# Designing a minibinder for a DksA C4-type domain protein

The target is a DksA C4-type domain-containing protein from Rhizobiaceae.

Target sequence: MTPTIDHLPKGWQPLAQEFVEKTEREFRGIVITNLSAKSGWLSVDIDKNTVRMQDFWRATKLCEGLSSTSWNVCVECGSHHAEQRPGHIMPICDDCLN

Starting binder: MVQEIIDRIDNLMDDFVDEMFGEDGEGLSRADMRRIAEDLLADAEALVKELEEEAAAEGDNSKRVILMLKMADSMIDYVRSQLNS

Predicted complex (target, then binder):
């Protein structure tokens, strides 16, 4: 439907690209249906019908690992030293904030 | 402790995969596979409730709790949907 990575904040695009490449490499036939910026973190949806039961727990942990990582990644520059701050929905590092 | 319950959920799910799809799962009947999955669902739902209760008692609203609850619910729903198909 849409170019899921191009619509993400600029600083998160490399992180999302690496996730897609790793996920497709590790889980043959998996379909990622959505990547979106929600409430301060990067959220991912997968098509459960493309994941074997034996792989599902590991796939789920990989997806939530992306969300956890994005918590501290600057939406502007991709620095891993960003934080969510009062008044800011999305994580931003000190350099980009100023 | 909240972290201990989180680890127990992770271990439960890993053990399920080993039991169902590891070498120990060779020769499982359809009835055995259904029983193992139903036992997982019961055990997982109990641990999820335990995690919710312990997190509330400690006032723990951390992301690790939120993410584990989401992951466990997703796995429970997935396994249940596979049993019904």
């Amino acid at each position: 439907m849409t170019p899921t990575i191009d619509h993400l904040p600029k600083g998160w695009q490399p992180l999302a690209q690496e996730f897609v490449e790793k996920t497709e490499r590790e889980f043959r036939g998996i379909v990622i249906t959505n990547l979106s910026a929600k409430s301060g973190w990067l959220s991912v949806d997968i098509d459960k019908n493309t994941v074997r039961m034996q792989d599902f727990w590991r796939a789920t942990k990989l997806c939530e690992g992306l969300s956890s990582t994005s918590w501290n990644v600057c939406v502007e520059c991709g620095s891993h030293h960003a934080e969510q701050r009062p008044g800011h929905i999305m994580p931003i590092c000190d350099d980009c904030l100023n | 402790m909240v972290q201990e319950i989180i680890d127990r959920i992770d271990n439960l799910m890993d053990d399920f995969v080993d039991e169902m799809f590891g070498e120990d799962g060779e020769g499982l009947s359809r009835a055995d596979m259904r029983r193992i999955a139903e036992d997982l669902l019961a055990d997982a739902e109990a641990l999820v409730k335990e995690l919710e209760e312990e997190a509330a008692a400690e006032g723990d609203n951390s992301k690790r709790v939120i993410l584990m609850l989401k992951m466990a619910d997703s796995m429970i729903d997935y396994v249940r949907s596979q049993l019904n198909s």

All structures and binding effects here, however plausible, are computed rather than measured.

## Around the binder's fourth helix

Problem, round 1. Is the starting binder improved by swapping its Arg64 to Ala?

Solution. It appears not; predicted binding is about the same. Although position 64 lies on helix 4, which supplies most of the interface, neither side chain keeps contact with the target. The starting design remains the current lead.

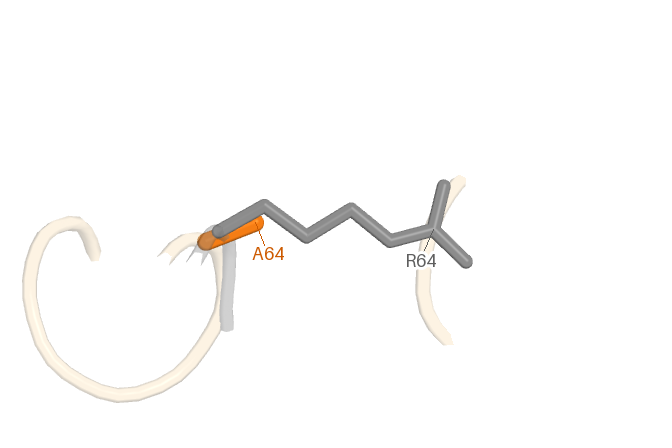
Binder Arg64 to Ala, with the old side chain gray and the new one orange; target residues, blue in these close-ups, are too distant to appear. Dashes in these pictures mark polar contacts in a single prediction; the text follows the consensus of the predictions, so the two can differ.

Problem, round 2. With binder Asp10 to Glu and Tyr78 to Gly, is binding tightened or loosened?

Solution. Loosened, the prediction suggests, so neither swap stays. On helix 4, Tyr78 lies against target Lys48, Met53 and Phe56 and hydrogen-bonds to the backbone of Val51 and Met53. Glycine only grazes this site. On helix 1, Glu10 loses Asp10's hydrogen bond to target Trp57 and salt bridge to Lys61. Either loss could matter, and new contacts from binder Gln82 apparently cannot compensate.

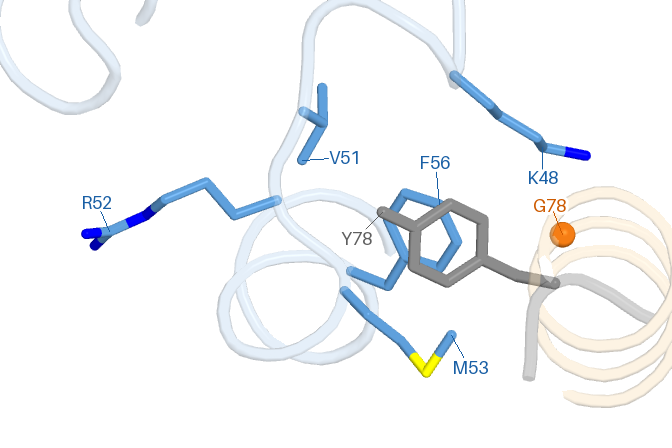
Binder Tyr78 to Gly, beside target Lys48, Val51, Met53 and Phe56.

Problem, round 3. Relative to the current lead, would binder Glu26 to Pro be expected to raise or lower binding?

Solution. Neither; it would likely change little. This helix 2 position has no lasting target contact with either residue, and the swap is dropped.

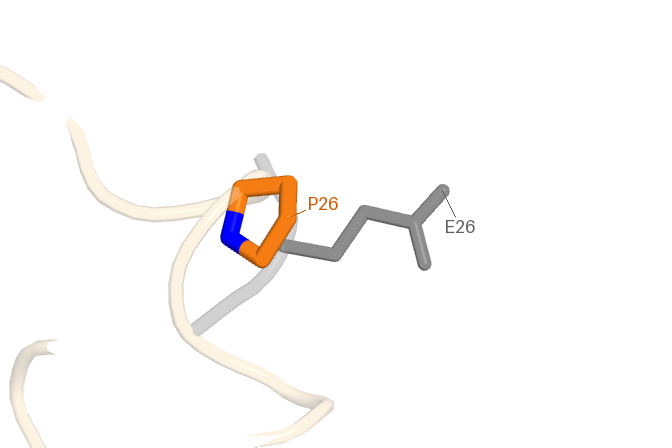
Binder Glu26 to Pro, with no target residue near enough to draw.

Problem, round 4. Is the binder improved by Phe21 to His and Tyr78 to Ser?

Solution. It appears not; predicted binding worsens. Phe21, on helix 1, covers target Met53 and Gln54, whereas histidine touches only Gln54. Ser78 hydrogen-bonds to target Lys48 and still meets Phe56, but loses Met53 and the backbone bonds. Both swaps withdraw a ring from the greasy Met53 side chain, a plausible cost. Neither is kept.

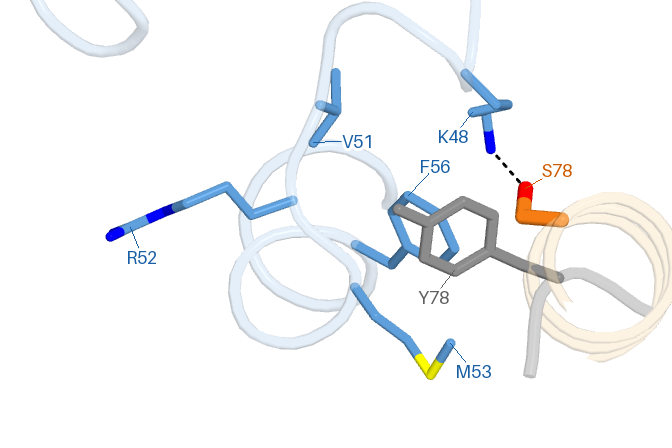
Binder Tyr78 to Ser, beside target Lys48, Val51, Met53 and Phe56.

Problem, round 5. With binder Ile66 to Leu and Val79 to Ala, is binding tightened or loosened?

Solution. Loosened greatly, according to the prediction, and both are discarded. On helix 4, Leu66 rests against target Trp41 as isoleucine does, and Ala79 gives up only a faint touch on Met53. These contacts do not explain so large a drop; the binder's internal packing may suffer.

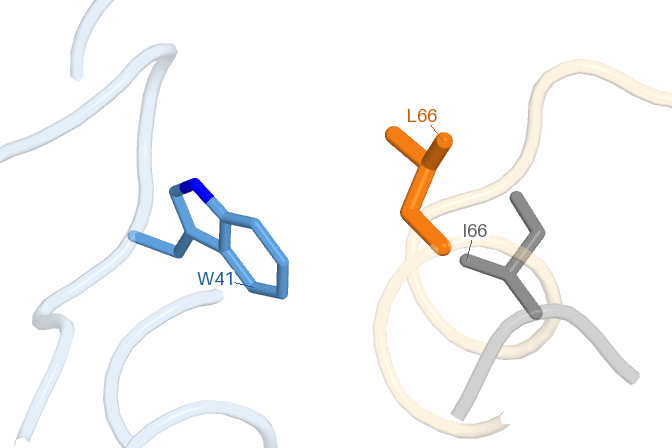
Binder Ile66 to Leu, beside target Trp41.

## Facing the target's tryptophans

Problem, round 6. Would binder Lys63 to Arg and Ala72 to Ile be expected to raise or lower binding?

Solution. Neither, most likely. On helix 4, Arg63 lies against target Trp41 and Trp71 like the lysine it replaces, trading one long, positive side chain for another. Ile72, like alanine, merely brushes target Trp57. Binder Ile9 also reaches Trp57, without evident benefit, and the current lead stands.

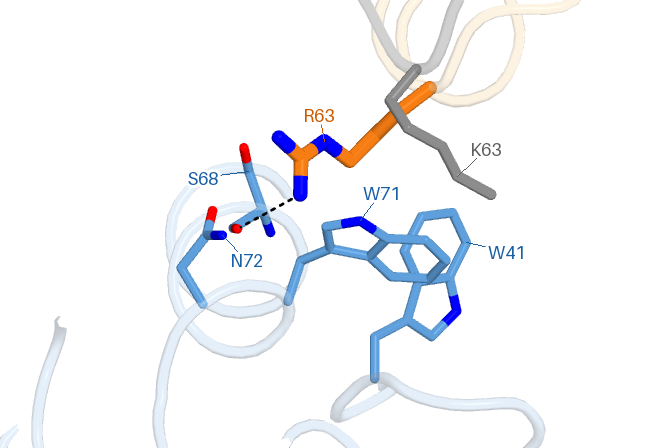
Binder Lys63 to Arg, beside target Trp41, Ser68 and Trp71.

Problem, round 7. Is the binder improved by Ala42 to Arg and Met68 to Lys?

Solution. It appears so; predicted binding strengthens, and this becomes the current lead. On helix 4, Met68 leans on target Trp57, while Lys68 instead forms a salt bridge with target Glu64. Binder Asp14 takes over hydrogen bonding to Trp57 as Asp10 loses its bonds. Position 42, on helix 3, has no stable target contact either way. The new charge pair is a plausible cause, but the swaps are not tested separately.

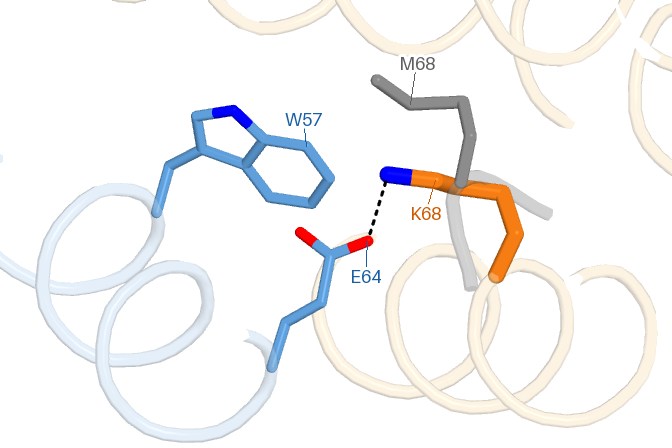
Binder Met68 to Lys, beside target Trp57 and Glu64.

## The target's Met53 patch and the helix beyond it

Problem, round 8. With binder Phe21 to Ser and Tyr78 to Phe, is binding tightened or loosened?

Solution. Loosened, by the look of the model, so both are dropped. Ser21 loses target Met53 and Gln54. Phe78 keeps the ring's contacts with target Lys48, Arg52, Met53 and Phe56, but lacks the hydroxyl and loses the backbone hydrogen bonds. This hints that a ring alone is insufficient, though Ser21 may share the blame.

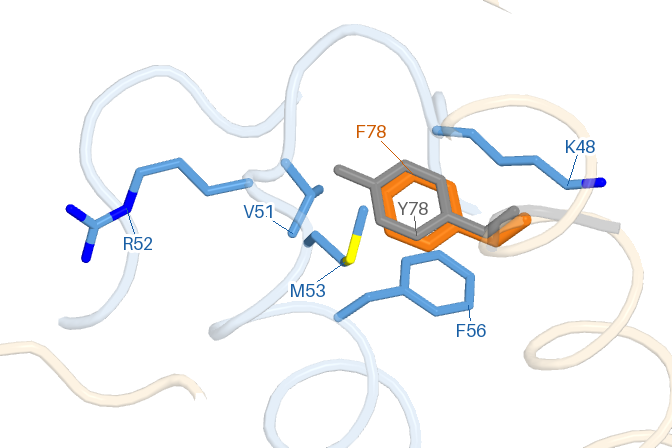
Binder Tyr78 to Phe, beside target Lys48, Val51, Arg52, Met53 and Phe56.

Problem, round 9. Relative to the current lead, would binder Leu67 to Met and Met71 to Lys be expected to raise or lower binding?

Solution. Lower it, most likely; neither is kept. Met71, midway along helix 4, spans target Trp57, Thr60, Lys61 and Glu64. Lysine retains only Thr60 and hydrogen-bonds to the backbone of target Val44, a bond that binder Lys70 loses. Met67 keeps target Glu64 and Trp71 but loses Ser67. Placing a charge in a spot suited to nonpolar contact may be the larger cost.

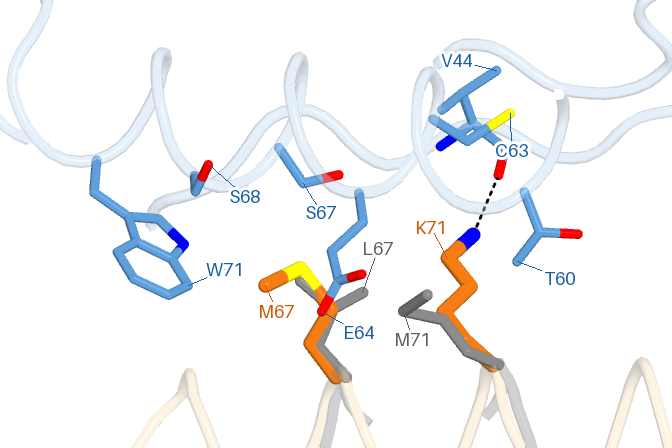
Binder Leu67 to Met and Met71 to Lys, near target Val44, Thr60, Glu64, Ser67 and Trp71.

Problem, round 10. Is the binder improved by Tyr78 to Gly alone?

Solution. It appears not; predicted binding worsens, and tyrosine stays. Glycine gives up the ring's broad contact and the backbone hydrogen bonds, just skimming target Lys48 and Met53. It also tends to destabilize helices. Unlike the earlier pairs, this swap isolates the value of position 78.

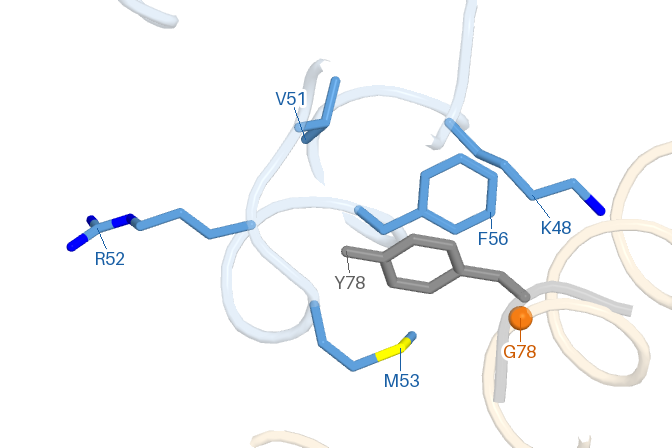
Binder Tyr78 to Gly, beside target Lys48, Val51, Arg52, Met53 and Phe56.

Problem, round 11. With binder Ala37 to Met and Met71 to Ala, is binding tightened or loosened?

Solution. Tightened, the prediction suggests, and both enter the current lead. Ala37, on helix 3, makes no lasting target contact, but the longer methionine reaches target Met53. Ala71 keeps Trp57 while releasing target Thr60, Lys61 and Glu64. Extra nonpolar cover for Met53 could explain the gain, though this pair alone cannot assign credit.

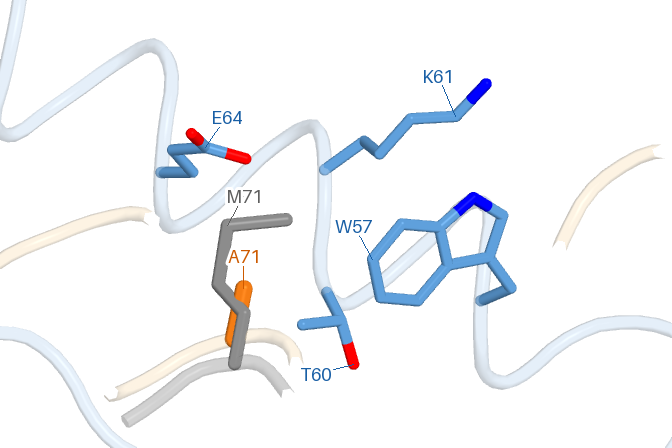
Binder Met71 to Ala, beside target Trp57, Thr60, Lys61 and Glu64.

## From the target's strands to its Trp57 helix

Problem, round 12. Would binder Lys63 to Leu be expected to raise or lower binding?

Solution. Raise it, most likely, and Leu63 joins the current lead. Both residues sit against target Trp41 and Trp71, but leucine offers these rings a nonpolar surface without a charge that needs water. That reading fits the lack of gain with arginine in round 6. Binder Leu67 also regains target Glu64, and binder Lys70 adds a hydrogen bond to target Ser43.

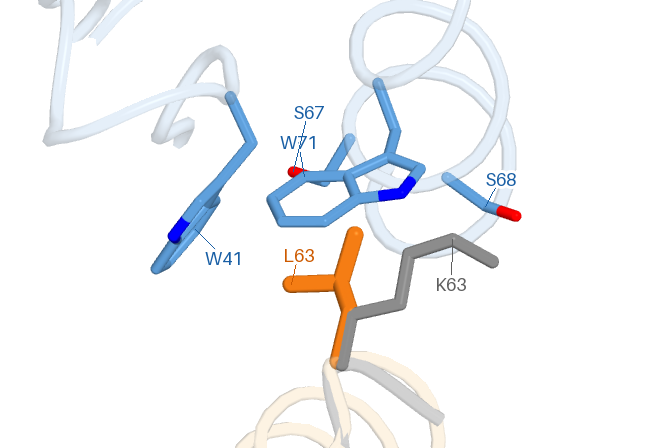
Binder Lys63 to Leu, beside target Trp41, Ser67, Ser68 and Trp71.

Problem, round 13. Is the binder improved by Lys70 to Asp and Met75 to Phe?

Solution. It appears not; predicted binding worsens, and both are dropped. From helix 4, Lys70 hydrogen-bonds to target Ser43 and the Val44 backbone and forms a salt bridge with Asp45. Aspartate, short and negative like Asp45 itself, loses all of this. Phe75 keeps methionine's contacts with target Phe56 and Trp57, while binder Asp77 loses its salt bridge to target Lys48. The charge reversal is the likelier cause, though it is not isolated.

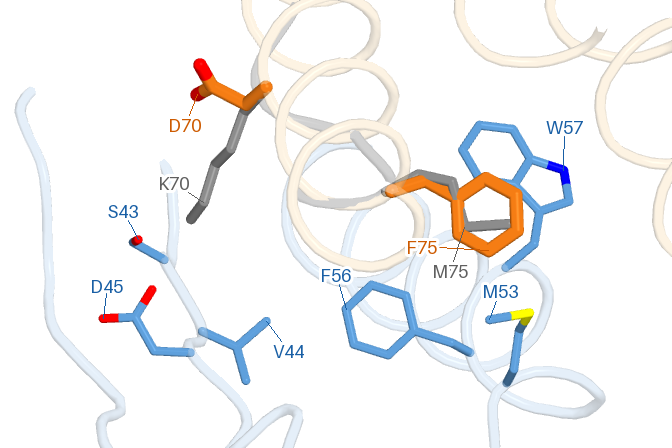
Binder Lys70 to Asp and Met75 to Phe, near target Ser43, Val44, Asp45, Phe56 and Trp57.

Problem, round 14. With binder Ala71 to Pro and Ala72 to Phe, is binding tightened or loosened?

Solution. Loosened sharply, by the look of the model; neither survives. Pro71 trades target Trp57 for Thr60 and Glu64, while Phe72 meets Trp57 more fully than alanine does. Proline lacks the backbone amide hydrogen a helix needs, so it may distort helix 4, and the bulky ring may add crowding. Lost contacts at binder Leu67 and Asp77 would fit a shifted helix.

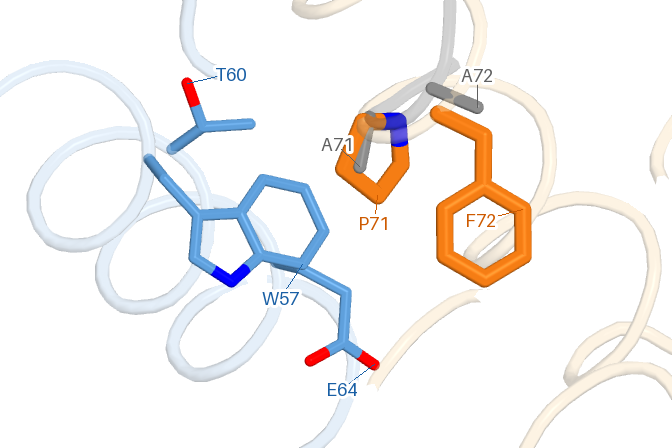
Binder Ala71 to Pro and Ala72 to Phe, near target Trp57, Thr60 and Glu64.

Problem, round 15. Relative to the current lead, would binder Phe21 to Ala be expected to raise or lower binding?

Solution. Neither; binding would likely stay about level, and Phe21 remains. Alanine keeps target Gln54 and loses Met53. The ring thus seems dispensable here, which points toward position 78 in rounds 4 and 8. However, those rounds use other residues at 21 and lack binder Met37, which may now cover for the loss.

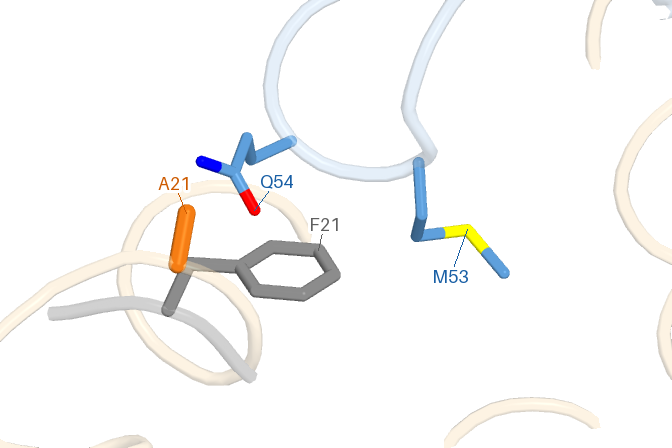
Binder Phe21 to Ala, beside target Met53 and Gln54.

Problem, round 16. Is the binder improved by Ala71 to Met?

Solution. It appears not; predicted binding hardly changes, and alanine stays. Methionine restores contact with target Thr60, Lys61 and Glu64 alongside Trp57, so touching more need not help. This suggests that Met37 drives the gain in round 11, although the binder has since acquired Leu63.

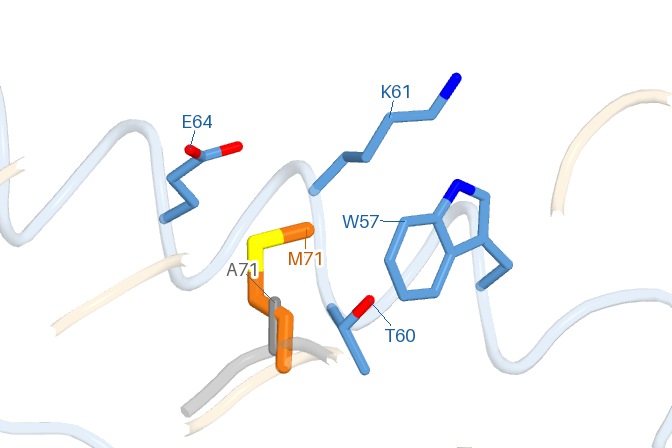
Binder Ala71 to Met, beside target Trp57, Thr60, Lys61 and Glu64.

## The whole interface

The best design is the current lead from round 12, carrying Met37, Arg42, Leu63, Lys68 and Ala71. It is predicted to bind far better than the start, with a confidently modelled interface.

Final binder: MVQEIIDRIDNLMDDFVDEMFGEDGEGLSRADMRRIMEDLLRDAEALVKELEEEAAAEGDNSLRVILKLKAADSMIDYVRSQLNS

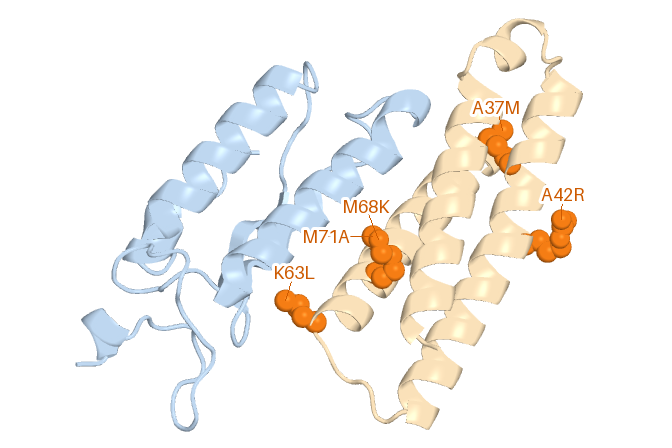
The final complex, with the target pale blue, the binder pale orange and side chains that differ from the start as orange spheres.

The predictions favor an unbroken helix 4 with nonpolar side chains facing the target's exposed rings. Binder Leu63 suits target Trp41 and Trp71, with Leu67 alongside, while binder Met13 and Met75 cover target Trp57. Position 71 accepts alanine or methionine. Around target Met53 and Phe56, the models favor binder Tyr78, which combines a ring with backbone hydrogen bonding, probably helped by Met37.

They also favor complementary charges: binder Lys68 against target Glu64, Lys70 against Asp45, Asp77 against Lys48 and Asp14 against Lys61.

Glycine at binder position 78 is disfavored on its own. On the less certain evidence of paired swaps, the predictions also argue against serine or phenylalanine at 78, aspartate at 70, lysine or proline at 71, and combining Leu66 with Ala79.